User: The target is a eukaryotic UBX domain-containing protein.

Target sequence: MAGQRRTFTAVVVRPDGPAEVQFSKDSDREAHVRHVMEYLAPADECQAIVLKAPGHRLTAYLPSYDSGDLKRFAPNRLMTQMYGRPVLGNAVIFDEKPEDATDVDDGEQDYHKDFTLADLSNVLDAAARR

Starting antibody Fv, with heavy (HC) and light (LC) chains each numbered sequentially: VH: EVQLQESGPGLVKPSETLSLTCTVSGDSIDNYNLNWIRQPPGRALEWMGYINLEGTTRYSLSLRSRITISRDTSKNQYSLRLSSVTAADTAMYYCALGKVNNYAMRYWGQGTTVTVSS VL: DIVLTQSPSSLSASVGDRVTITCRASESLDHNEFDFLHWFQQKPGKAPKLLIYLASKLKSGVPSRFSGSGSGTDFTLTISSLQPEDFATYYCQQTKDFPFTFGQGTKLEIK

Folding the sequences together gives this model.
Amino acid sequence: MAGQRRTFTAVVVRPDGPAEVQFSKDSDREAHVRHVMEYLAPADECQAIVLKAPGHRLTAYLPSYDSGDLKRFAPNRLMTQMYGRPVLGNAVIFDEKPEDATDVDDGEQDYHKDFTLADLSNVLDAAARR
Amino acid sequence: EVQLQESGPGLVKPSETLSLTCTVSGDSIDNYNLNWIRQPPGRALEWMGYINLEGTTRYSLSLRSRITISRDTSKNQYSLRLSSVTAADTAMYYCALGKVNNYAMRYWGQGTTVTVSS
Amino acid sequence: DIVLTQSPSSLSASVGDRVTITCRASESLDHNEFDFLHWFQQKPGKAPKLLIYLASKLKSGVPSRFSGSGSGTDFTLTISSLQPEDFATYYCQQTKDFPFTFGQGTKLEIK
Repeated sequence: MAGQRRTFTAVVVRPDGPAEVQFSKDSDREAHVRHVMEYLAPADECQAIVLKAPGHRLTAYLPSYDSGDLKRFAPNRLMTQMYGRPVLGNAVIFDEKPEDATDVDDGEQDYHKDFTLADLSNVLDAAARR
Repeated sequence: EVQLQESGPGLVKPSETLSLTCTVSGDSIDNYNLNWIRQPPGRALEWMGYINLEGTTRYSLSLRSRITISRDTSKNQYSLRLSSVTAADTAMYYCALGKVNNYAMRYWGQGTTVTVSS
Repeated sequence: DIVLTQSPSSLSASVGDRVTITCRASESLDHNEFDFLHWFQQKPGKAPKLLIYLASKLKSGVPSRFSGSGSGTDFTLTISSLQPEDFATYYCQQTKDFPFTFGQGTKLEIK
């Protein structure tokens, strides 16, 4: 029945739409990055960007565009709209806890808030109203 | 390994159209934003405009009424047309490839001088 | 248009000197915690060469004596130990907003 929930929710945004995904709170940095990279296939490397969203500290991971044939990545219209600059391929969006609440100096992923499709919808609605 | 070469007439008469082609080897132009930059003698660099991966163009405001940038993926080339030229358009012209999301211009051609003279 | 003002317009320095060149933008170049400012070196008769992108990132193959710093509107290019091959004109460029713009340049002469 109910066990200790040691996951948090993030959103993967693919060119065909967003979906909720689960990440482990117990992963070290290397395991966390490997998990992120599974969603960014066929990327070999990733980069991070920040998305402006009042009330949220959003970090998104996307493919690195420094090498390889970029035709392997489809344009991501939603991410491009959110970021304001071109995004190709998949992206994974994380919401971080406020810094004063997550002043922890370790590799655990306990500092993330859940970020859901409902949260994404609210962020997009707020941006549309300006 | 990525190389760019500008080509076109070095002398253009006033009121005519300046036309340049950038030929790229070593990588596909589909991986970059495709820029044109010019530099009048002894002066600073001026970004003229680009064409992006999707074929969308953006031009500097001062040139917008006179400039066209286009590309030909099958030849791995892109080009510049600047109409109604005057002596003020005399410059060194460069093509340059910019990264997708930060637009940093990583690769440049050698440049070609265009003189506008009667 | 975003105006970039470089300082000084020219300077002379000796081999081994530490050199700093500044670039000030008329508005912030920050976009979501990255600064869209780049540094180029141009030698006479040659195309510009990218040295630093996103304010502080060293392009592959560029000597480590070059570094970039700053944020928002104020940026600095530093050469930690000047070499004879470093005489050139240096330009900053912003790609935060269209149209992209360059600074007026800083000419570095080697004594």

All structures and effects here come from a structure prediction model, and real binding may differ.

In the first round, how does binding shift, if at all, with HC N101D?

Advisor: Predicted binding shifts upward, so this becomes the running best. In the third HC binding loop, Asp101 keeps asparagine's hydrogen bond to target Gln47 and its contact with Tyr65, but loses a backbone hydrogen bond to Arg85. HC Asn31 gains a bond to the target's Gly68 backbone, and HC Val100 now touches Leu70. A negative charge may suit the neighbourhood of Arg85.

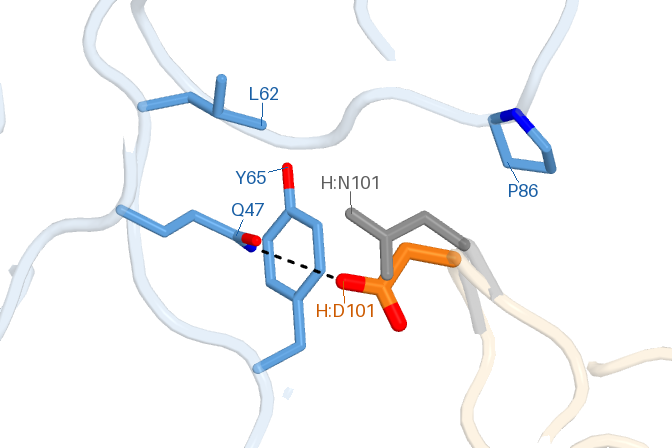
HC N101D near target Gln47, Tyr65 and Pro86, with the old side chain gray, the new one orange and target residues blue. Dashes in these pictures mark polar contacts in a single prediction; the text follows the consensus of the predictions, so the two can differ.

User: True or false: HC V100Q + LC N32R weakens binding.

Advisor: True, predicted binding is much weaker. HC Val100 rests against target Tyr65 and Leu70, while LC Asn32 hydrogen-bonds to the Val50 backbone and touches Val50, Lys52 and Tyr83. With both replaced, the model cannot place the antibody reliably, and this round can't apportion the blame.

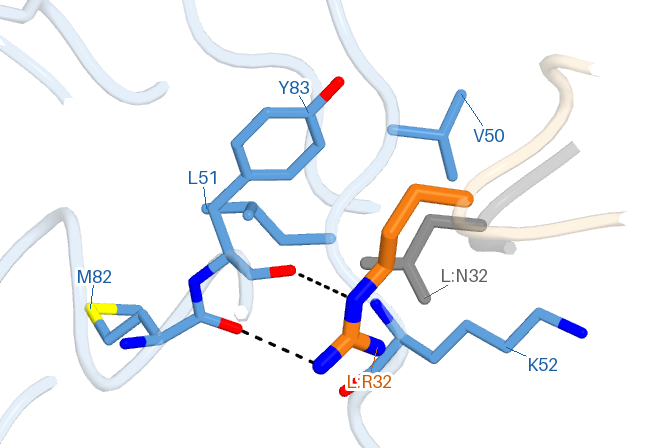
LC N32R beside target Val50, Lys52 and Tyr83.

User: Say whether HC N31I + LC K96N hurts or helps.

Advisor: It hurts predicted binding badly. HC Asn31 hydrogen-bonds to the backbone of target Gly68 and Leu70, and the LC Lys96 backbone bonds to Arg85. The variant has no dependable docked position. Isoleucine's side chain cannot hydrogen-bond, which may matter, but either replacement could be responsible.

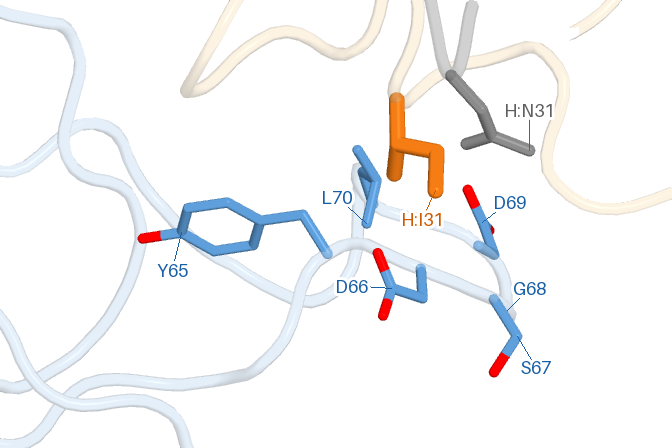
HC N31I, laid onto the earlier design's pose, near target Gly68, Asp69 and Leu70.

User: Which way does binding move with LC K96R?

Advisor: Downward, in the prediction. Arginine in the third LC loop keeps both the positive charge and the backbone hydrogen bond to target Arg85, so the contacts don't explain the loss.

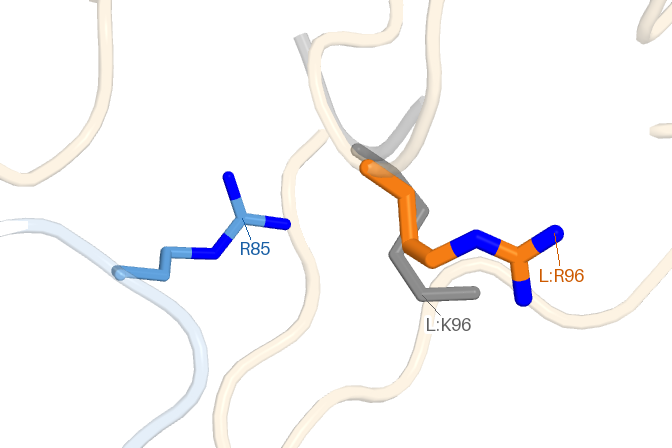
LC K96R beside target Arg85.

User: True or false: LC F34R makes a weaker binder.

Advisor: False, it is predicted to be stronger and joins the running best. In the first LC loop, Phe34 leans on Ile49 in a target strand. Arg34 instead hydrogen-bonds to Gln47 and the Ala48 backbone, suggesting that this stretch suits a polar partner better than an aromatic ring.

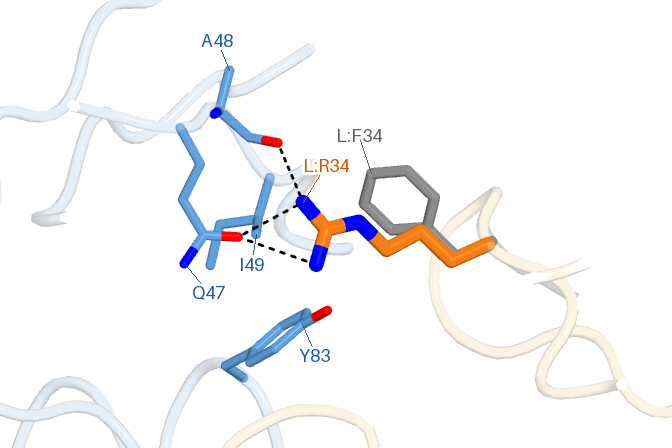
LC F34R beside target Gln47, Ala48 and Ile49.

User: Does HC D30Y help or hurt?

Advisor: Neither: predicted binding is about the same, and Asp30 stays. In the first HC loop, aspartate forms a salt bridge with Lys71 on a target helix. Tyrosine gives that up but lies against both Leu70 and Lys71, so the added packing may offset the lost charge pair.

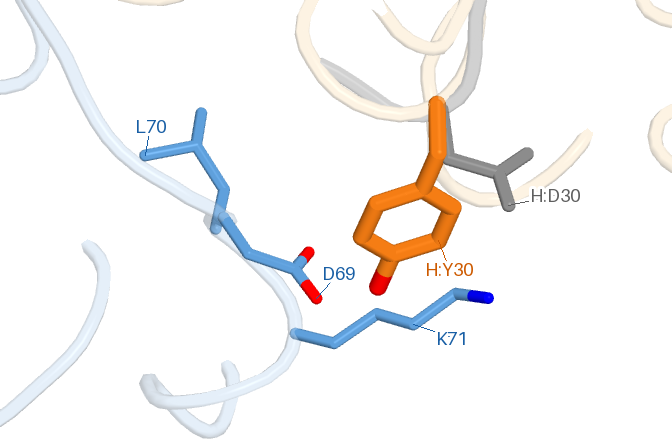
HC D30Y beside target Leu70 and Lys71.

User: How does binding shift with LC N32R alone?

Advisor: It is predicted to fall sharply. Asn32's hydrogen bond to the target's Val50 backbone and its fit against Lys52 and Tyr83 give way to an uncertain pose. Arginine is probably too long here, and it brings a positive charge near Lys52. This replacement could account for round two's loss, though that doesn't clear HC V100Q.

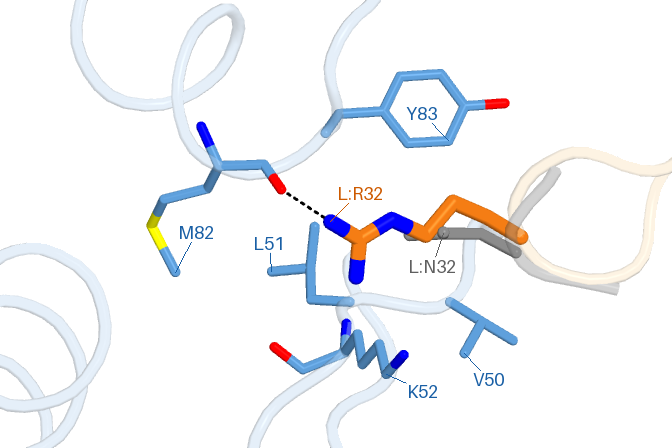
LC N32R with target Val50, Leu51, Lys52 and Tyr83.

User: True or false: HC K99E weakens binding.

Advisor: True, the model expects weaker binding. Lys99, in the third HC loop, forms a salt bridge with target Asp66, whereas glutamate only grazes Tyr65 and Asp66. Setting one negative charge near another is a plausible cause.

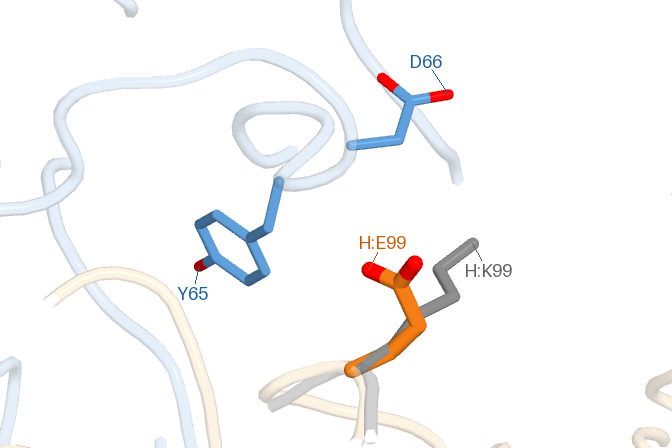
HC K99E near target Tyr65 and Asp66.

User: Say whether LC R34E hurts or helps.

Advisor: Neither, as modelled, so Arg34 remains. Glutamate loses the hydrogen bonds to target Gln47 and Ala48 and just brushes Tyr83, yet fares about as well. Those bonds therefore look dispensable, and the gain in round five may owe more to exchanging phenylalanine for a polar residue.

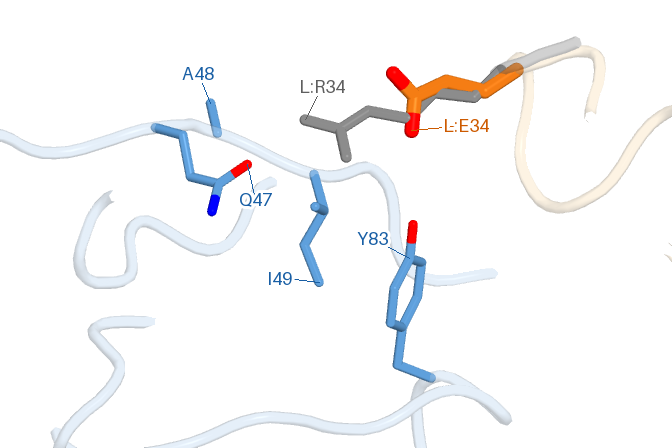
LC R34E near target Gln47, Ala48 and Tyr83.

User: What shift, if any, comes with HC N31L?

Advisor: A steep predicted drop. Asn31 nestles against target Leu70 and hydrogen-bonds to its backbone; with leucine, no trustworthy pose emerges. Leucine is similar in size but lacks the amide, so this site appears to need a hydrogen-bonding side chain, consistent with the isoleucine in round three.

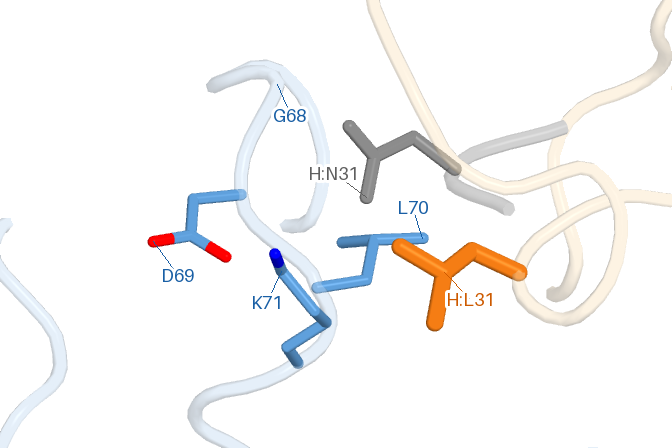
HC N31L beside target Gly68, Asp69, Leu70 and Lys71.

User: True or false: HC N31Q gives a weaker binder.

Advisor: True, it is predicted to be weaker, though less drastically than with leucine. Glutamine keeps the bond to the target's Leu70 backbone, reaches that of Gly68, and touches Asp69 and Leu70. However, HC Asp30 no longer packs against Lys71. The amide seems to preserve the pose, while the extra length may displace its neighbour.

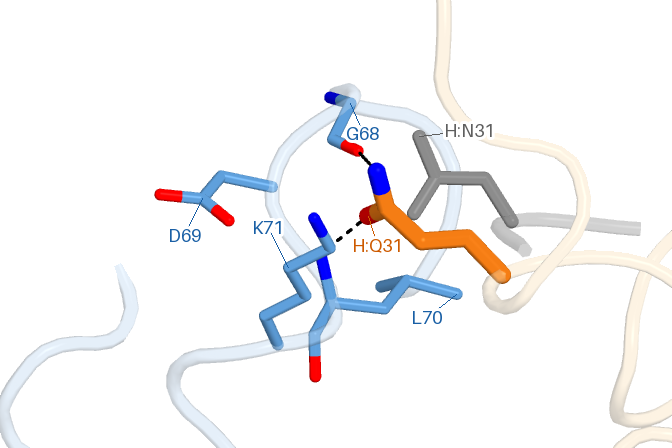
HC N31Q beside target Gly68, Asp69, Leu70 and Lys71.

User: Does HC E54S hurt or help?

Advisor: It hurts greatly in the prediction. Glu54, in the second HC loop, only skims target Pro75 and Arg77 in the running best, though it forms a salt bridge with Arg77 in the starting design. With serine the antibody docks differently, and Ser54 hydrogen-bonds to Arg29 and Glu108 and touches Tyr111. The negative charge may help orient the antibody, but such light contact doesn't fully explain the loss.

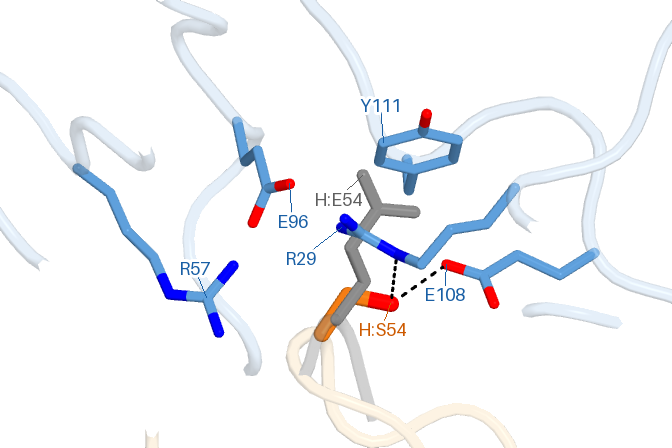
HC E54S, with the old binder laid onto the new pose, near target Arg29, Glu108 and Tyr111.

User: How does binding respond to HC V100T?

Advisor: It is expected to decline. Valine sits against target Tyr65 and Leu70, whereas threonine contacts Pro86 and Leu88. HC Asn31 picks up hydrogen bonds to Asp69 and the Lys71 backbone, evidently without making up the difference. Threonine has nearly valine's shape with a hydroxyl in place of a methyl, so this patch probably prefers a nonpolar group.

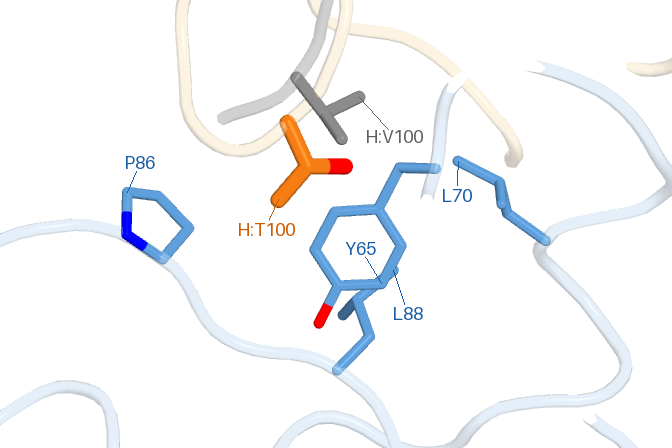
HC V100T among target Tyr65, Leu70, Pro86 and Leu88.

User: True or false: LC F36M weakens binding.

Advisor: False, predicted binding barely moves, and Phe36 is kept. Methionine lies against target Arg85 as phenylalanine does, and LC His31 gains contact with Gly84. A sizeable nonpolar side chain seems sufficient here, with or without a ring.

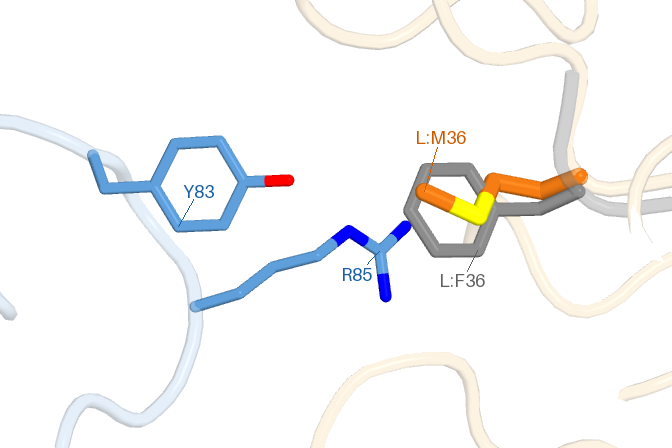
LC F36M near target Tyr83 and Arg85.

User: Say whether HC K99G + D101E hurts or helps.

Advisor: It helps predicted binding, and both replacements enter the running best. Gly99 gives up the salt bridge to target Asp66 and has no lasting contact. Glu101 loses the bond to Gln47 but still touches Tyr65, and now packs against Tyr83 and Arg85. It hydrogen-bonds to Tyr83 and holds Arg85 through both a salt bridge and a backbone hydrogen bond. LC His31 also gains contact with Gly84.

Glutamate's longer reach is an appealing explanation, but glycine may let the loop adjust, and neither is tested alone. Since Lys99's salt bridge can go, round eight's loss may mainly reflect repulsion from Asp66.

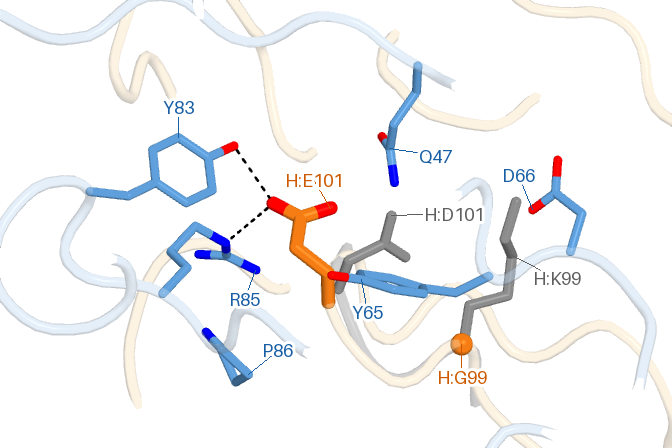
HC K99G + D101E near target Tyr65, Asp66, Tyr83 and Arg85.

User: Which way does binding go with HC D30Y + LC H31F?

Advisor: Far downward, by prediction. HC Tyr30 touches target Lys71 without the salt bridge. LC Phe31 still meets Tyr83 and Arg85, but loses histidine's hydrogen bond to the Tyr83 backbone and its contact with Gly84. Because D30Y is roughly neutral in round six, suspicion falls on the lost histidine, although the background has changed and H31F is not isolated.

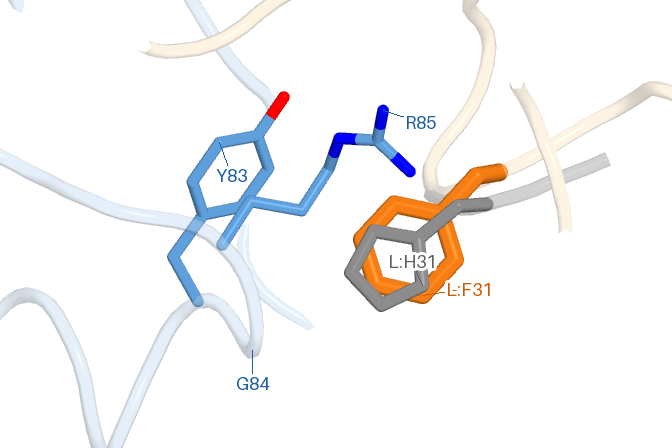
LC H31F beside target Tyr83, Gly84 and Arg85.

User: True or false: HC Y103A makes a weaker binder.

Advisor: False, computed binding is about the same, and Tyr103 stays. The tyrosine, in the third HC loop, has only glancing contact with target Arg85 and Pro86, and alanine makes no consistent contact. HC Glu101 loses its packing against Arg85 at little apparent cost. The ring seems peripheral.

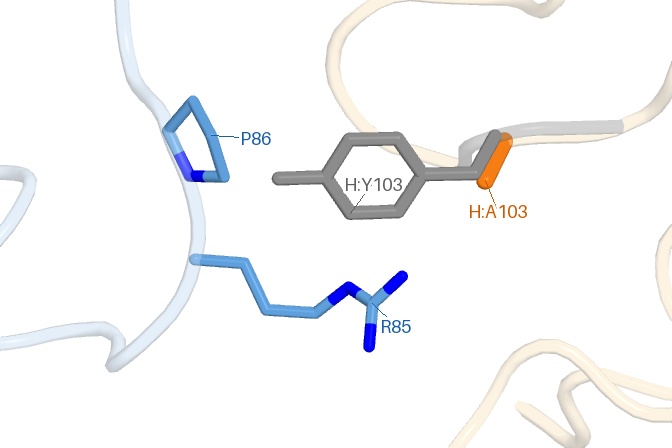
HC Y103A near target Arg85 and Pro86.

User: Which design is best overall?

Advisor: The one from round fifteen, carrying HC K99G + N101E and LC F34R relative to the start. It is predicted to bind far better than the starting antibody, with a confidently modelled interface.

Final sequence: VH: EVQLQESGPGLVKPSETLSLTCTVSGDSIDNYNLNWIRQPPGRALEWMGYINLEGTTRYSLSLRSRITISRDTSKNQYSLRLSSVTAADTAMYYCALGGVENYAMRYWGQGTTVTVSS VL: DIVLTQSPSSLSASVGDRVTITCRASESLDHNERDFLHWFQQKPGKAPKLLIYLASKLKSGVPSRFSGSGSGTDFTLTISSLQPEDFATYYCQQTKDFPFTFGQGTKLEIK

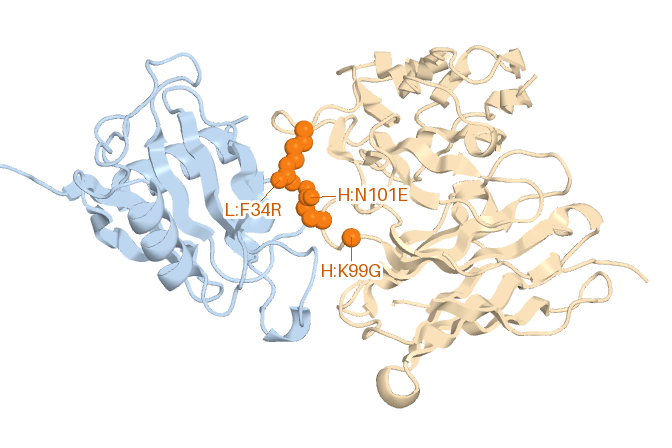
The final complex, with the target pale blue, the binder pale orange and side chains that differ from the start as orange spheres.

User: What does this target want from a binder?

Advisor: The predictions favor surrounding target Tyr83 and Arg85. That means an acidic residue at HC 101, best as glutamate paired with HC Gly99, a sizeable nonpolar residue at LC 36, and probably histidine at LC 31. LC Thr95 and Lys96 add backbone hydrogen bonds to Arg85.

They also favor short amides facing exposed target backbone, with HC Asn31 at Gly68 and Leu70 and LC Asn32 at Val50. Nonpolar HC Val100 suits the patch formed by Tyr65 and Leu70, and HC Glu54, which pairs with Arg77 in the final model, is worth keeping. LC 34 accepts either charge, while HC 30 and 103 tolerate the single replacements tried.

The predictions argue against hydrophobic or longer side chains at HC 31, arginine at LC 32 or 96, threonine at HC 100, serine at HC 54, and a negative charge at HC 99 near target Asp66.